A threonine, set in a loop between a cysteine and a glycine, marked the site on ferredoxin that a helical minibinder of 94 residues was modelled against. Around it lay further loop residues, the edges of helices and several acidic side chains.

Target sequence: MQQEAGVDGEALEVWIDQDLCTGDGICAQYAPEVFELDIDGLAYVKSADDELLQDKGATTPVPLPLLTDVVDSAKECPGECIHVRRISDKVELFGPDAE

Starting binder sequence: PNAREFLRRIIRIEREFIRAVRDLIRNGDITERGIRRIQRRFRDKFIELRRIVRENRDDRDMRRLFRIYREIYHADMEILIILLRLAWRLERLQ

Folding the sequences together gives this model.
């Protein structure tokens, strides 16, 4: 069973808008198990199996132990390109599209 | 554009960045909104310069200039992240 993180017990997923990513690397510093800079200079998310998901806009579930680090990366990303949303209804809770 | 024009544009962008940060501080406007506006403005300029270099891959001088600018840009964004953290702390002191 996949370990999922969430607010109020709801599972969250994260994705990166590569069109806005400027390759600063702060996300990989906060959560290297979730984010990695590829050779193209852009950040991508990683699967639970540590596989880099190189499709644009790929999503990965946020592991509960890493929730704070993932949220902090979304809040501090200078490109505002990191989106954290609830899996059940796709409502963005952290990132540029959050209310 | 040629490499000389590209260099002049980089220099202009950095002068604009310094002015934007100076104005933010002088106006006492170290706020999340003010800092985010600067982040977005200069993010968009970075993305535009990256596009220009990709369209001019054969220009070795332009590629060298962009590599230098990229490092400057990342330092600029780290400065803005520090200011953002300060803005959050200043709000708590209120």
């Amino acid at each position: 069973m996949q370990q999922e993180a969430g607010v109020d017990g709801e599972a969250l997923e994260v994705w990166i808008d590569q069109d806005l990513c400027t390759g600063d690397g702060i996300c990989a510093q906060y959560a290297p198990e979730v984010f990695e800079l590829d050779i193209d200079g852009l950040a991508y998310v990683k699967s639970a199996d540590d596989e880099l998901l190189q499709d644009k806009g790929a999503t990965t579930p946020v592991p509960l132990p890493l929730l704070t680090d993932v949220v902090d990366s979304a809040k501090e990303c200078p490109g505002e390109c990191i989106h954290v949303r609830r899996i059940s209804d796709k409502v963005e809770l952290f990132g540029p599209d959050a209310e | 554009p040629n490499a000389r024009e590209f260099l002049r544009r980089i220099i202009r962008i950095e002068r604009e960045f310094i002015r934007a940060v100076r104005d933010l501080i002088r106006n006492g406007d170290i706020t999340e909104r003010g800092i985010r506006r600067i982040q977005r403005r200069f993010r968009d300029k970075f993305i535009e310069l990256r596009r220009i270099v990709r369209e001019n891959r054969d220009d070795r001088d332009m590629r060298r200039l962009f590599r230098i600018y990229r490092e400057i840009y990342h330092a600029d964004m780290e400065i803005l992240i520090i200011l953002l953290r300060l803005a959050w702390r200043l709000e708590r002191l209120q």

All structures and binding outcomes here were computational estimates, and none was measured.

The starting binder met the target with helices 2 and 3. Its F46, I47 and Y73 gathered around the threonine, target T22, while its R36, R40 and R85 formed salt bridges with target glutamates. At each step, a script made one or more swaps in the best design so far, called the incumbent.

## Step 1: R40G and R50S

The predicted outcome of R40G with R50S, both in helix 2, was a large loss of binding. Binder R40 had lain against target E80 and formed a salt bridge with it, and binder R50 had donated a hydrogen bond to the backbone of target C21. Glycine and serine lack both the charge and the reach of arginine, and the variant could not be placed reliably on the target. The share of each swap was unknown, and the starting design remained the incumbent.

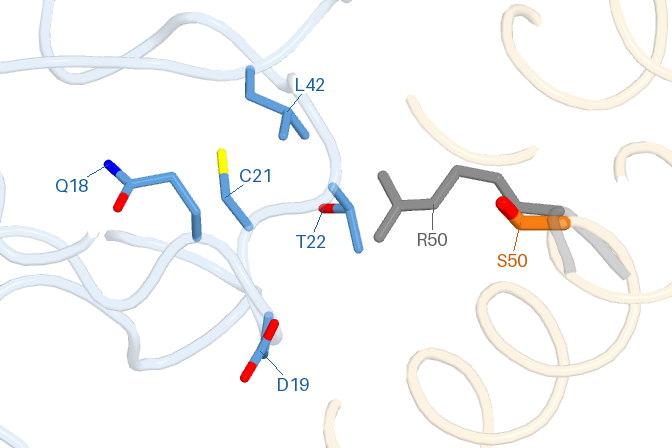
R50S near target C21 and T22, with the variant laid onto the earlier pose, the old side chain in gray, the new one in orange and target residues in blue. Only one of the repeated predictions is pictured each time, with dashes for its possible hydrogen bonds; a bond that most other predictions lack is treated as absent in the text.

## Step 2: I81L

With I81L made in helix 3, binding was predicted to be better. The isoleucine had touched target I26, whereas the leucine rested against target E76. Elsewhere, binder R43 gained contact with target L20, and binder Q39 eased away from target P78. Moving the branch point outward kept the side chain hydrophobic and may have let the helices settle more comfortably. The swap was carried forward.

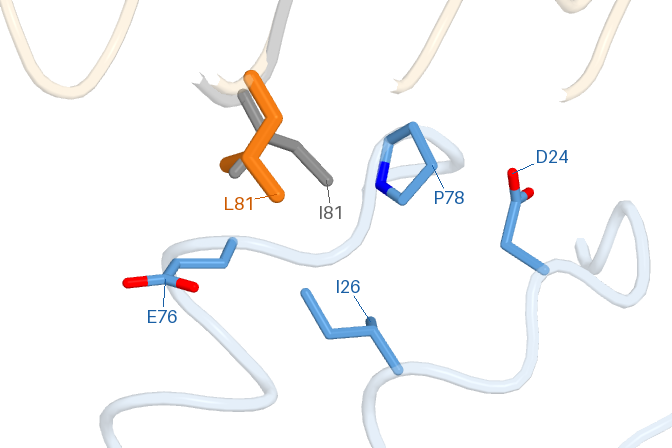
I81L with target D24, I26, E76 and P78.

## Step 3: F46L

Introduced into helix 2, F46L was a severe setback for predicted binding. The phenylalanine had lain against target T22, and with leucine no dependable model of the complex emerged. Hydrophobic character alone seemed insufficient here, perhaps because leucine could not supply the broad, flat face of a ring. F46 was retained.

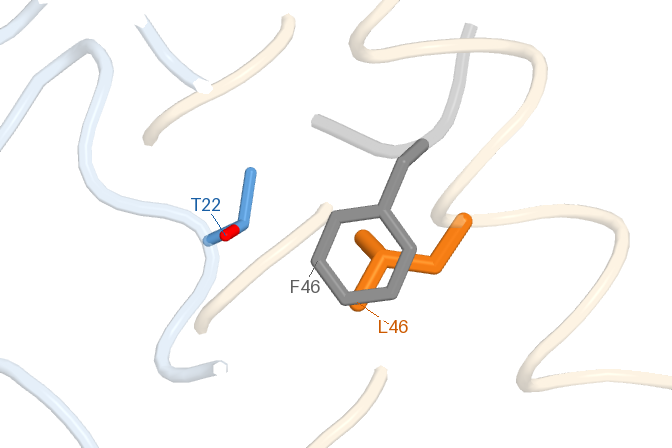
F46L beside target T22.

## Step 4: E78R

When the binder took on E78R in helix 3, its modelled engagement with the target was enhanced. The glutamate had made no lasting contact, but the arginine formed a salt bridge with target D24. The likely explanation was that a negative charge near an acidic surface had given way to a complementary one. This variant became the incumbent.

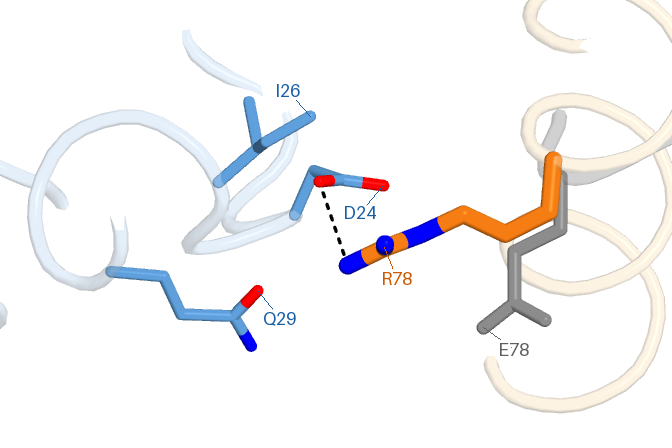
E78R with target D24, I26 and Q29.

## Step 5: Q39W

Benchmarked against the incumbent, the Q39W variant ranked higher for predicted binding. The glutamine, in helix 2, had only grazed target P78. The tryptophan spread across target E76, C77, P78 and E80. Aromatic rings often sit well against proline, and the large indole probably covered surface that glutamine had left unused. W39 was kept.

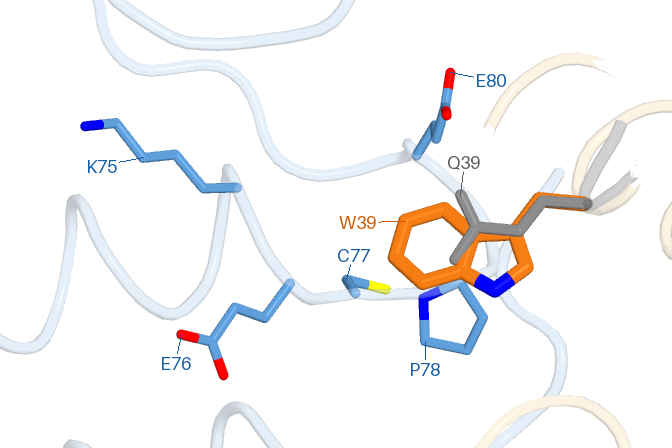
Q39W with target K75, E76, C77, P78 and E80.

## Step 6: E14Q

The computed outcome of E14Q was no real change in binding. This position lay in binder helix 1, and neither glutamate nor glutamine held a contact with the target. Removing a negative charge so far from the site apparently mattered little, and the incumbent stood.

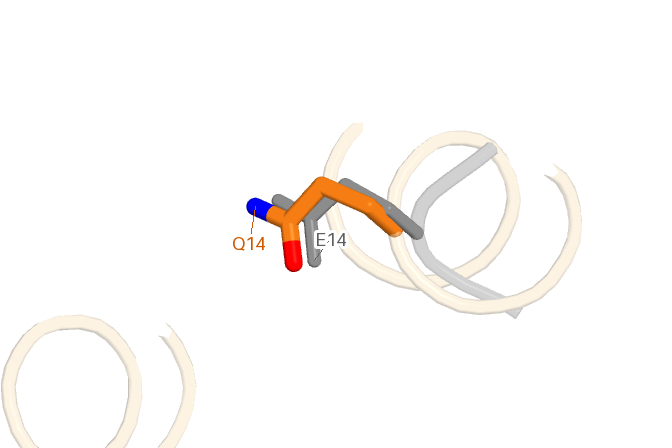
E14Q, with no target residue near enough to be drawn.

## Step 7: D58G

With D58G made, binding was expected to be comparable. The aspartate sat in a binder loop away from the target, and the glycine likewise found no partner. Any added flexibility, together with the lost charge, had no evident effect. The swap was not adopted.

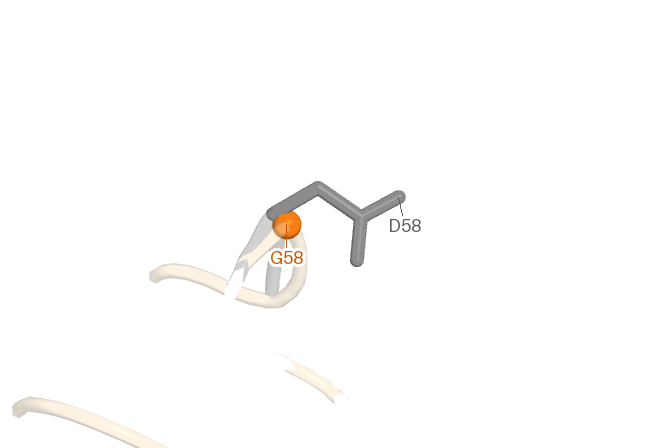
D58G, with no target residue close enough to appear.

## Step 8: I82P and R92A

Introduced together into helix 3, I82P and R92A were an improvement for predicted binding. Neither position held a contact with the target before or after. Instead, binder R78 gained packing against target I26 and a hydrogen bond to target Q29, while binder W39 and R40 ceased to lie against target E80, although the R40 salt bridge survived.

Proline tends to bend or disrupt a helix, so a local adjustment might have repositioned R78. The contacts did not establish that, and neither swap could be credited separately. Both entered the incumbent.

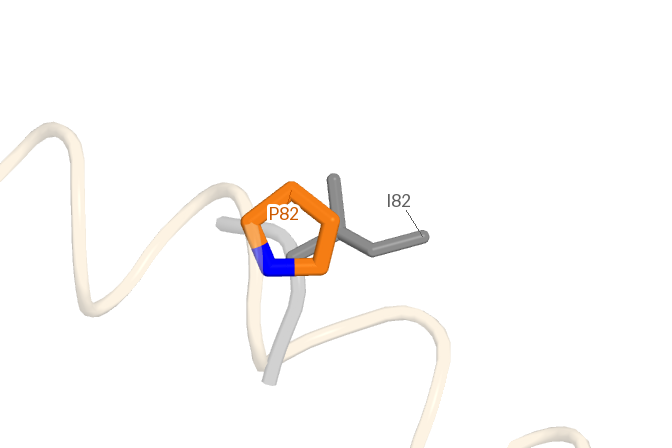
I82P, with no target residue within drawing range.

## Step 9: R36K and F46Y

When the binder took on R36K and F46Y in helix 2, its predicted engagement was impaired. Lysine preserved the packing and salt bridge that R36 had made with target E80, but not its hydrogen bond to the backbone of target K75. Tyrosine lay against target T22 as phenylalanine had. The cost could have come from the missing hydrogen bond, the added hydroxyl or both, and neither swap was kept.

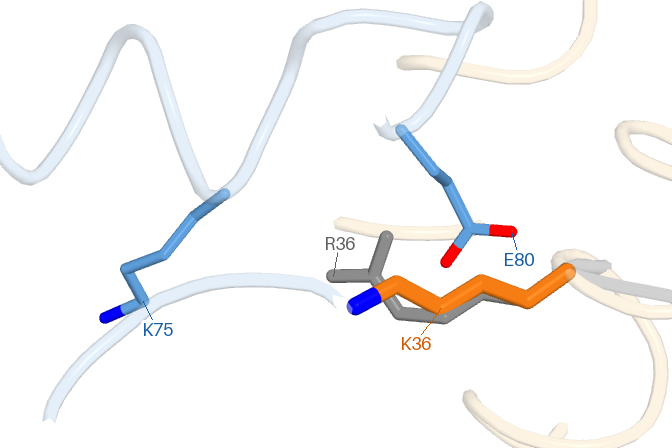
R36K with target K75 and E80.

## Step 10: F46Y and R85L

Set against the incumbent, the variant with F46Y and R85L ranked far lower for computed binding. The tyrosine stayed against target T22 and added a hydrogen bond to its backbone, and binder W39 regained contact with target E80. In helix 3, however, replacing R85 removed a hydrogen bond to target Y30 and a salt bridge with target E76, and leucine supplied nothing in return. Binder L81 also parted from target E76, and binder W88 from target K75 and E76.

This pattern suggested that R85 had secured that stretch of helix, although the paired swaps prevented a firm attribution. The incumbent was unchanged.

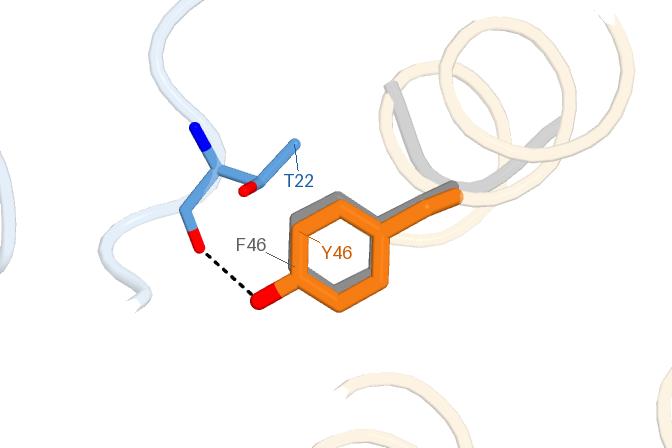
F46Y beside target T22.

## Step 11: F46T

The modelled outcome of F46T was a large loss of binding. Threonine did not maintain the ring's contact with target T22, the binder shifted on the target, and binder W39 lost its contact with target C77. A short side chain branched close to the backbone was presumably unable to fill the space, echoing the result with leucine. F46 stayed.

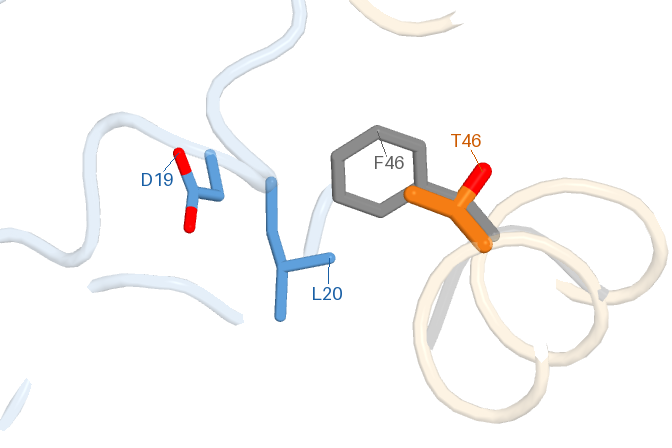
F46T with target D19 and L20, the old binder laid onto the new pose.

## Step 12: R78L

With R78L made in helix 3, binding was predicted to be much poorer. Leucine still touched target I26, but it gave up the packing and salt bridge with target D24 and the hydrogen bond to target Q29. Together with the earlier gain from E78R, this implied that the charged, hydrogen-bonding tip of arginine supplied much of its value. The swap was discarded.

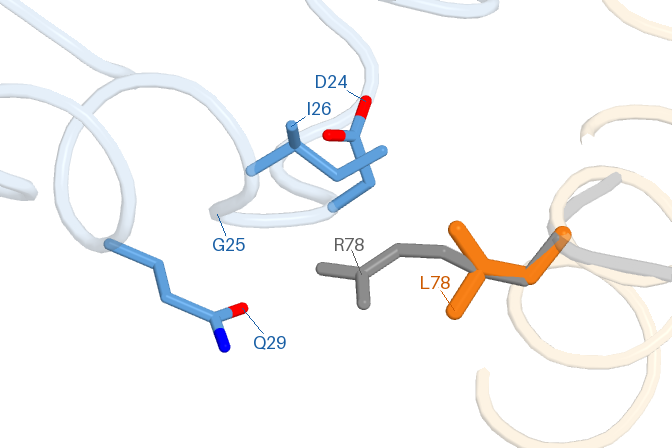
R78L with target D24, G25, I26 and Q29.

## Step 13: F46Q

Introduced into the incumbent, F46Q was a major setback for expected binding. A flexible polar side chain replaced the ring that had covered target T22, and the position of the binder became uncertain. Glutamine thus joined leucine and threonine in pointing to a need for aromatic bulk here. The incumbent kept its phenylalanine.

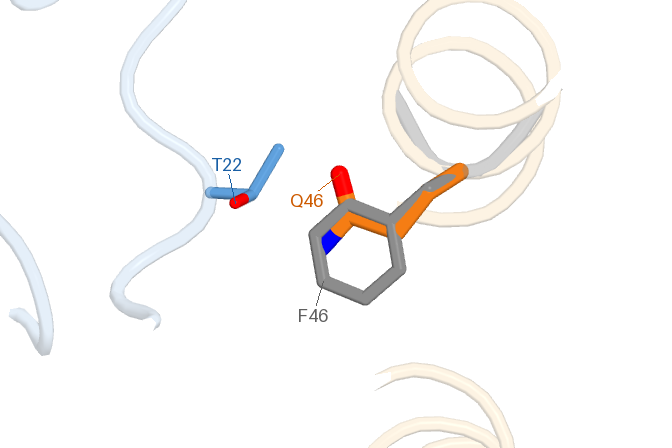
F46Q beside target T22, the variant superimposed on the earlier pose.

## Step 14: M77Y

When the binder took on M77Y in helix 3, its computed engagement was greatly impaired. Methionine had rested against target P78, whereas the tyrosine variant yielded no trustworthy arrangement with the target. A slender, flexible chain can adapt to a confined space, and the rigid phenol may have been too bulky or too polar for this one. M77 was retained.

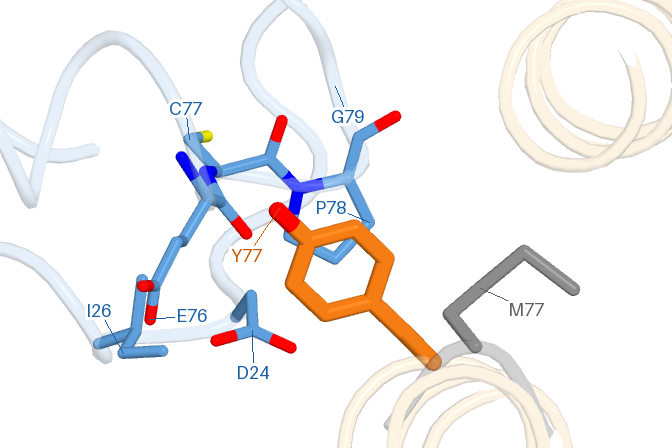
M77Y near target D24, I26, C77 and P78, the variant laid onto the earlier pose.

## Step 15: I47Q and R50M

Compared with the incumbent, the variant carrying I47Q and R50M in helix 2 ranked far lower for predicted binding. Binder I47 had touched target L20, and binder R50 had bonded to the backbone of target C21. Glutamine made the first position polar, while methionine left the second without a side-chain hydrogen-bond donor. Either change could have explained why no convincing complex was obtained, and both were dropped.

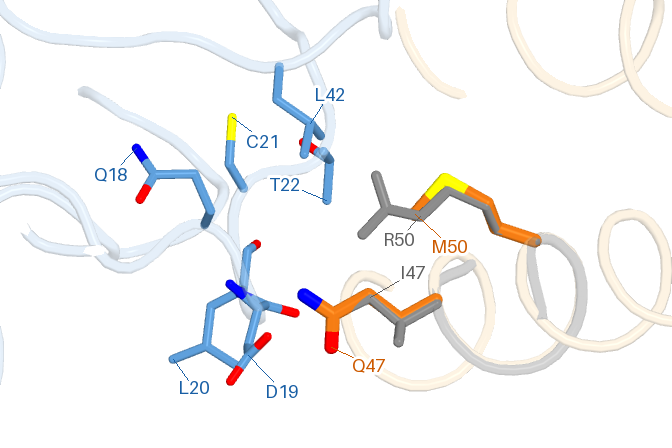
I47Q and R50M near target L20, C21 and T22, the variant overlaid on the earlier pose.

## Step 16: R43K and R78E

The predicted outcome of R43K in helix 2 with R78E in helix 3 was a large loss of binding. Binder R43 had lain against target L20 and G79 and bonded to the latter's backbone, while binder R78 had engaged target D24, I26 and Q29. The variant could not be positioned with confidence. Glutamate probably faced repulsion from target D24, but earlier designs had docked with E78, so the lysine may also have contributed. The incumbent stood.

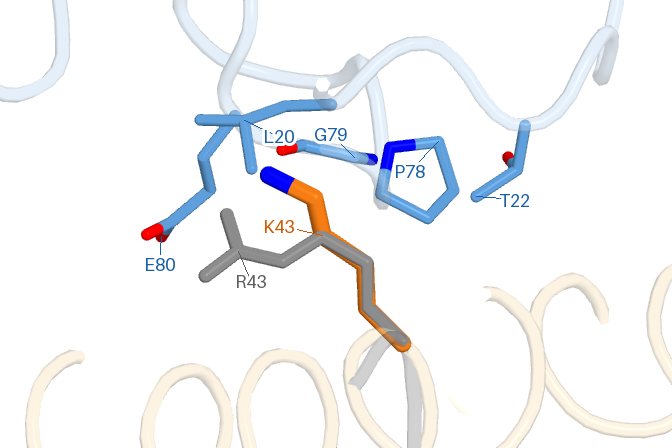
R43K near target L20, G79 and E80, the variant laid onto the earlier pose.

## Step 17: R50Y

With R50Y made in helix 2, binding was expected to be far poorer. The arginine that had bonded to the backbone of target C21 was gone, and the model settled on no reliable placement. Here position 50 had changed alone, which showed that it was sensitive in itself. Tyrosine can donate a hydrogen bond, but it probably lacked the flexible reach or positive charge suited to this acidic loop. R50 remained.

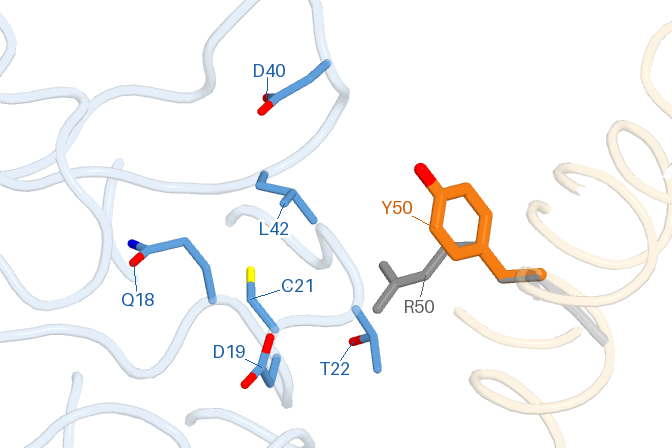
R50Y near target D19, C21, T22 and D40, the variant superimposed on the earlier pose.

## Step 18: L84E

Introduced into helix 3, L84E was a severe setback for modelled binding. Leucine had merely brushed target K75, and glutamate formed no lasting contact with that lysine or any other target residue. Binder W88 came away from target K75 and E76, and binder R78 from target I26. The leucine may have supported its neighbours, or the new charge may have been unwelcome near an acidic surface. The swap was rejected.

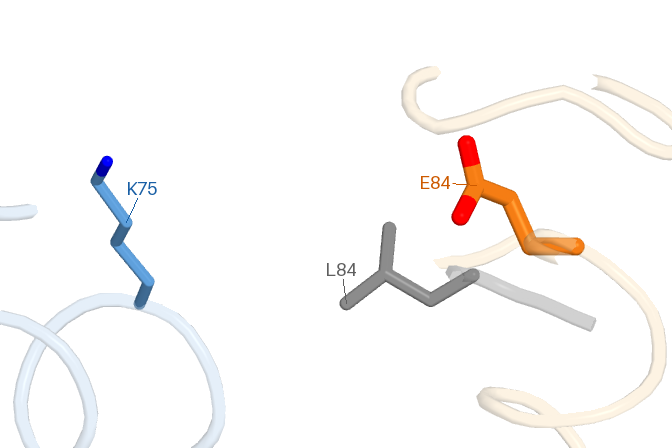
L84E beside target K75.

## The resulting design

The best design overall carried Q39W, E78R, I81L, I82P and R92A. It ranked far above the starting binder for predicted binding, and its interface was modelled with confidence.

Final binder sequence: PNAREFLRRIIRIEREFIRAVRDLIRNGDITERGIRRIWRRFRDKFIELRRIVRENRDDRDMRRLFRIYREIYHADMRILLPLLRLAWRLEALQ

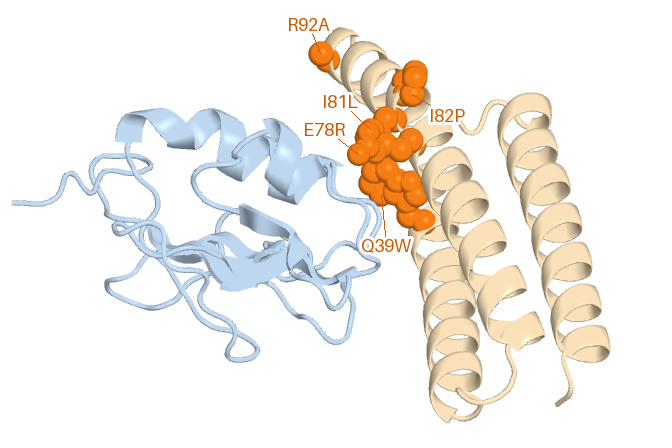
The whole final complex, with the target in pale blue, the binder in pale orange and the side chains that differ from the start as orange spheres.

## What the target favored

The predictions favored close nonpolar packing bordered by arginines, all presented by binder helices 2 and 3. Against target T22, they preferred phenylalanine at binder position 46, accompanied by Y73 and H74, which were never varied. Around target P78 and E76, they preferred a broad tryptophan at binder position 39, a flexible methionine at 77 and leucine at 81. Binder I47 and W88 extended the packing, though neither was tested alone.

Among the arginines, the clearest evidence supported binder R78, facing target D24 and Q29, and binder R50, reaching the backbone of target C21. Binder R36 and R40 paired with target E80, binder R43 bonded to the backbone of target G79, and binder R85 joined target Y30 and E76. Keeping these was also favored, although that evidence came only from paired swaps.

The predictions disfavored smaller, nonaromatic residues at binder position 46, tyrosine at 50 or 77, loss of the positive charge at 78, and glutamate in place of leucine at 84. Removing acidic residues far from the site brought no evident benefit. Charge appeared to count at the interface, where a long side chain could reach a particular target carboxylate or backbone carbonyl.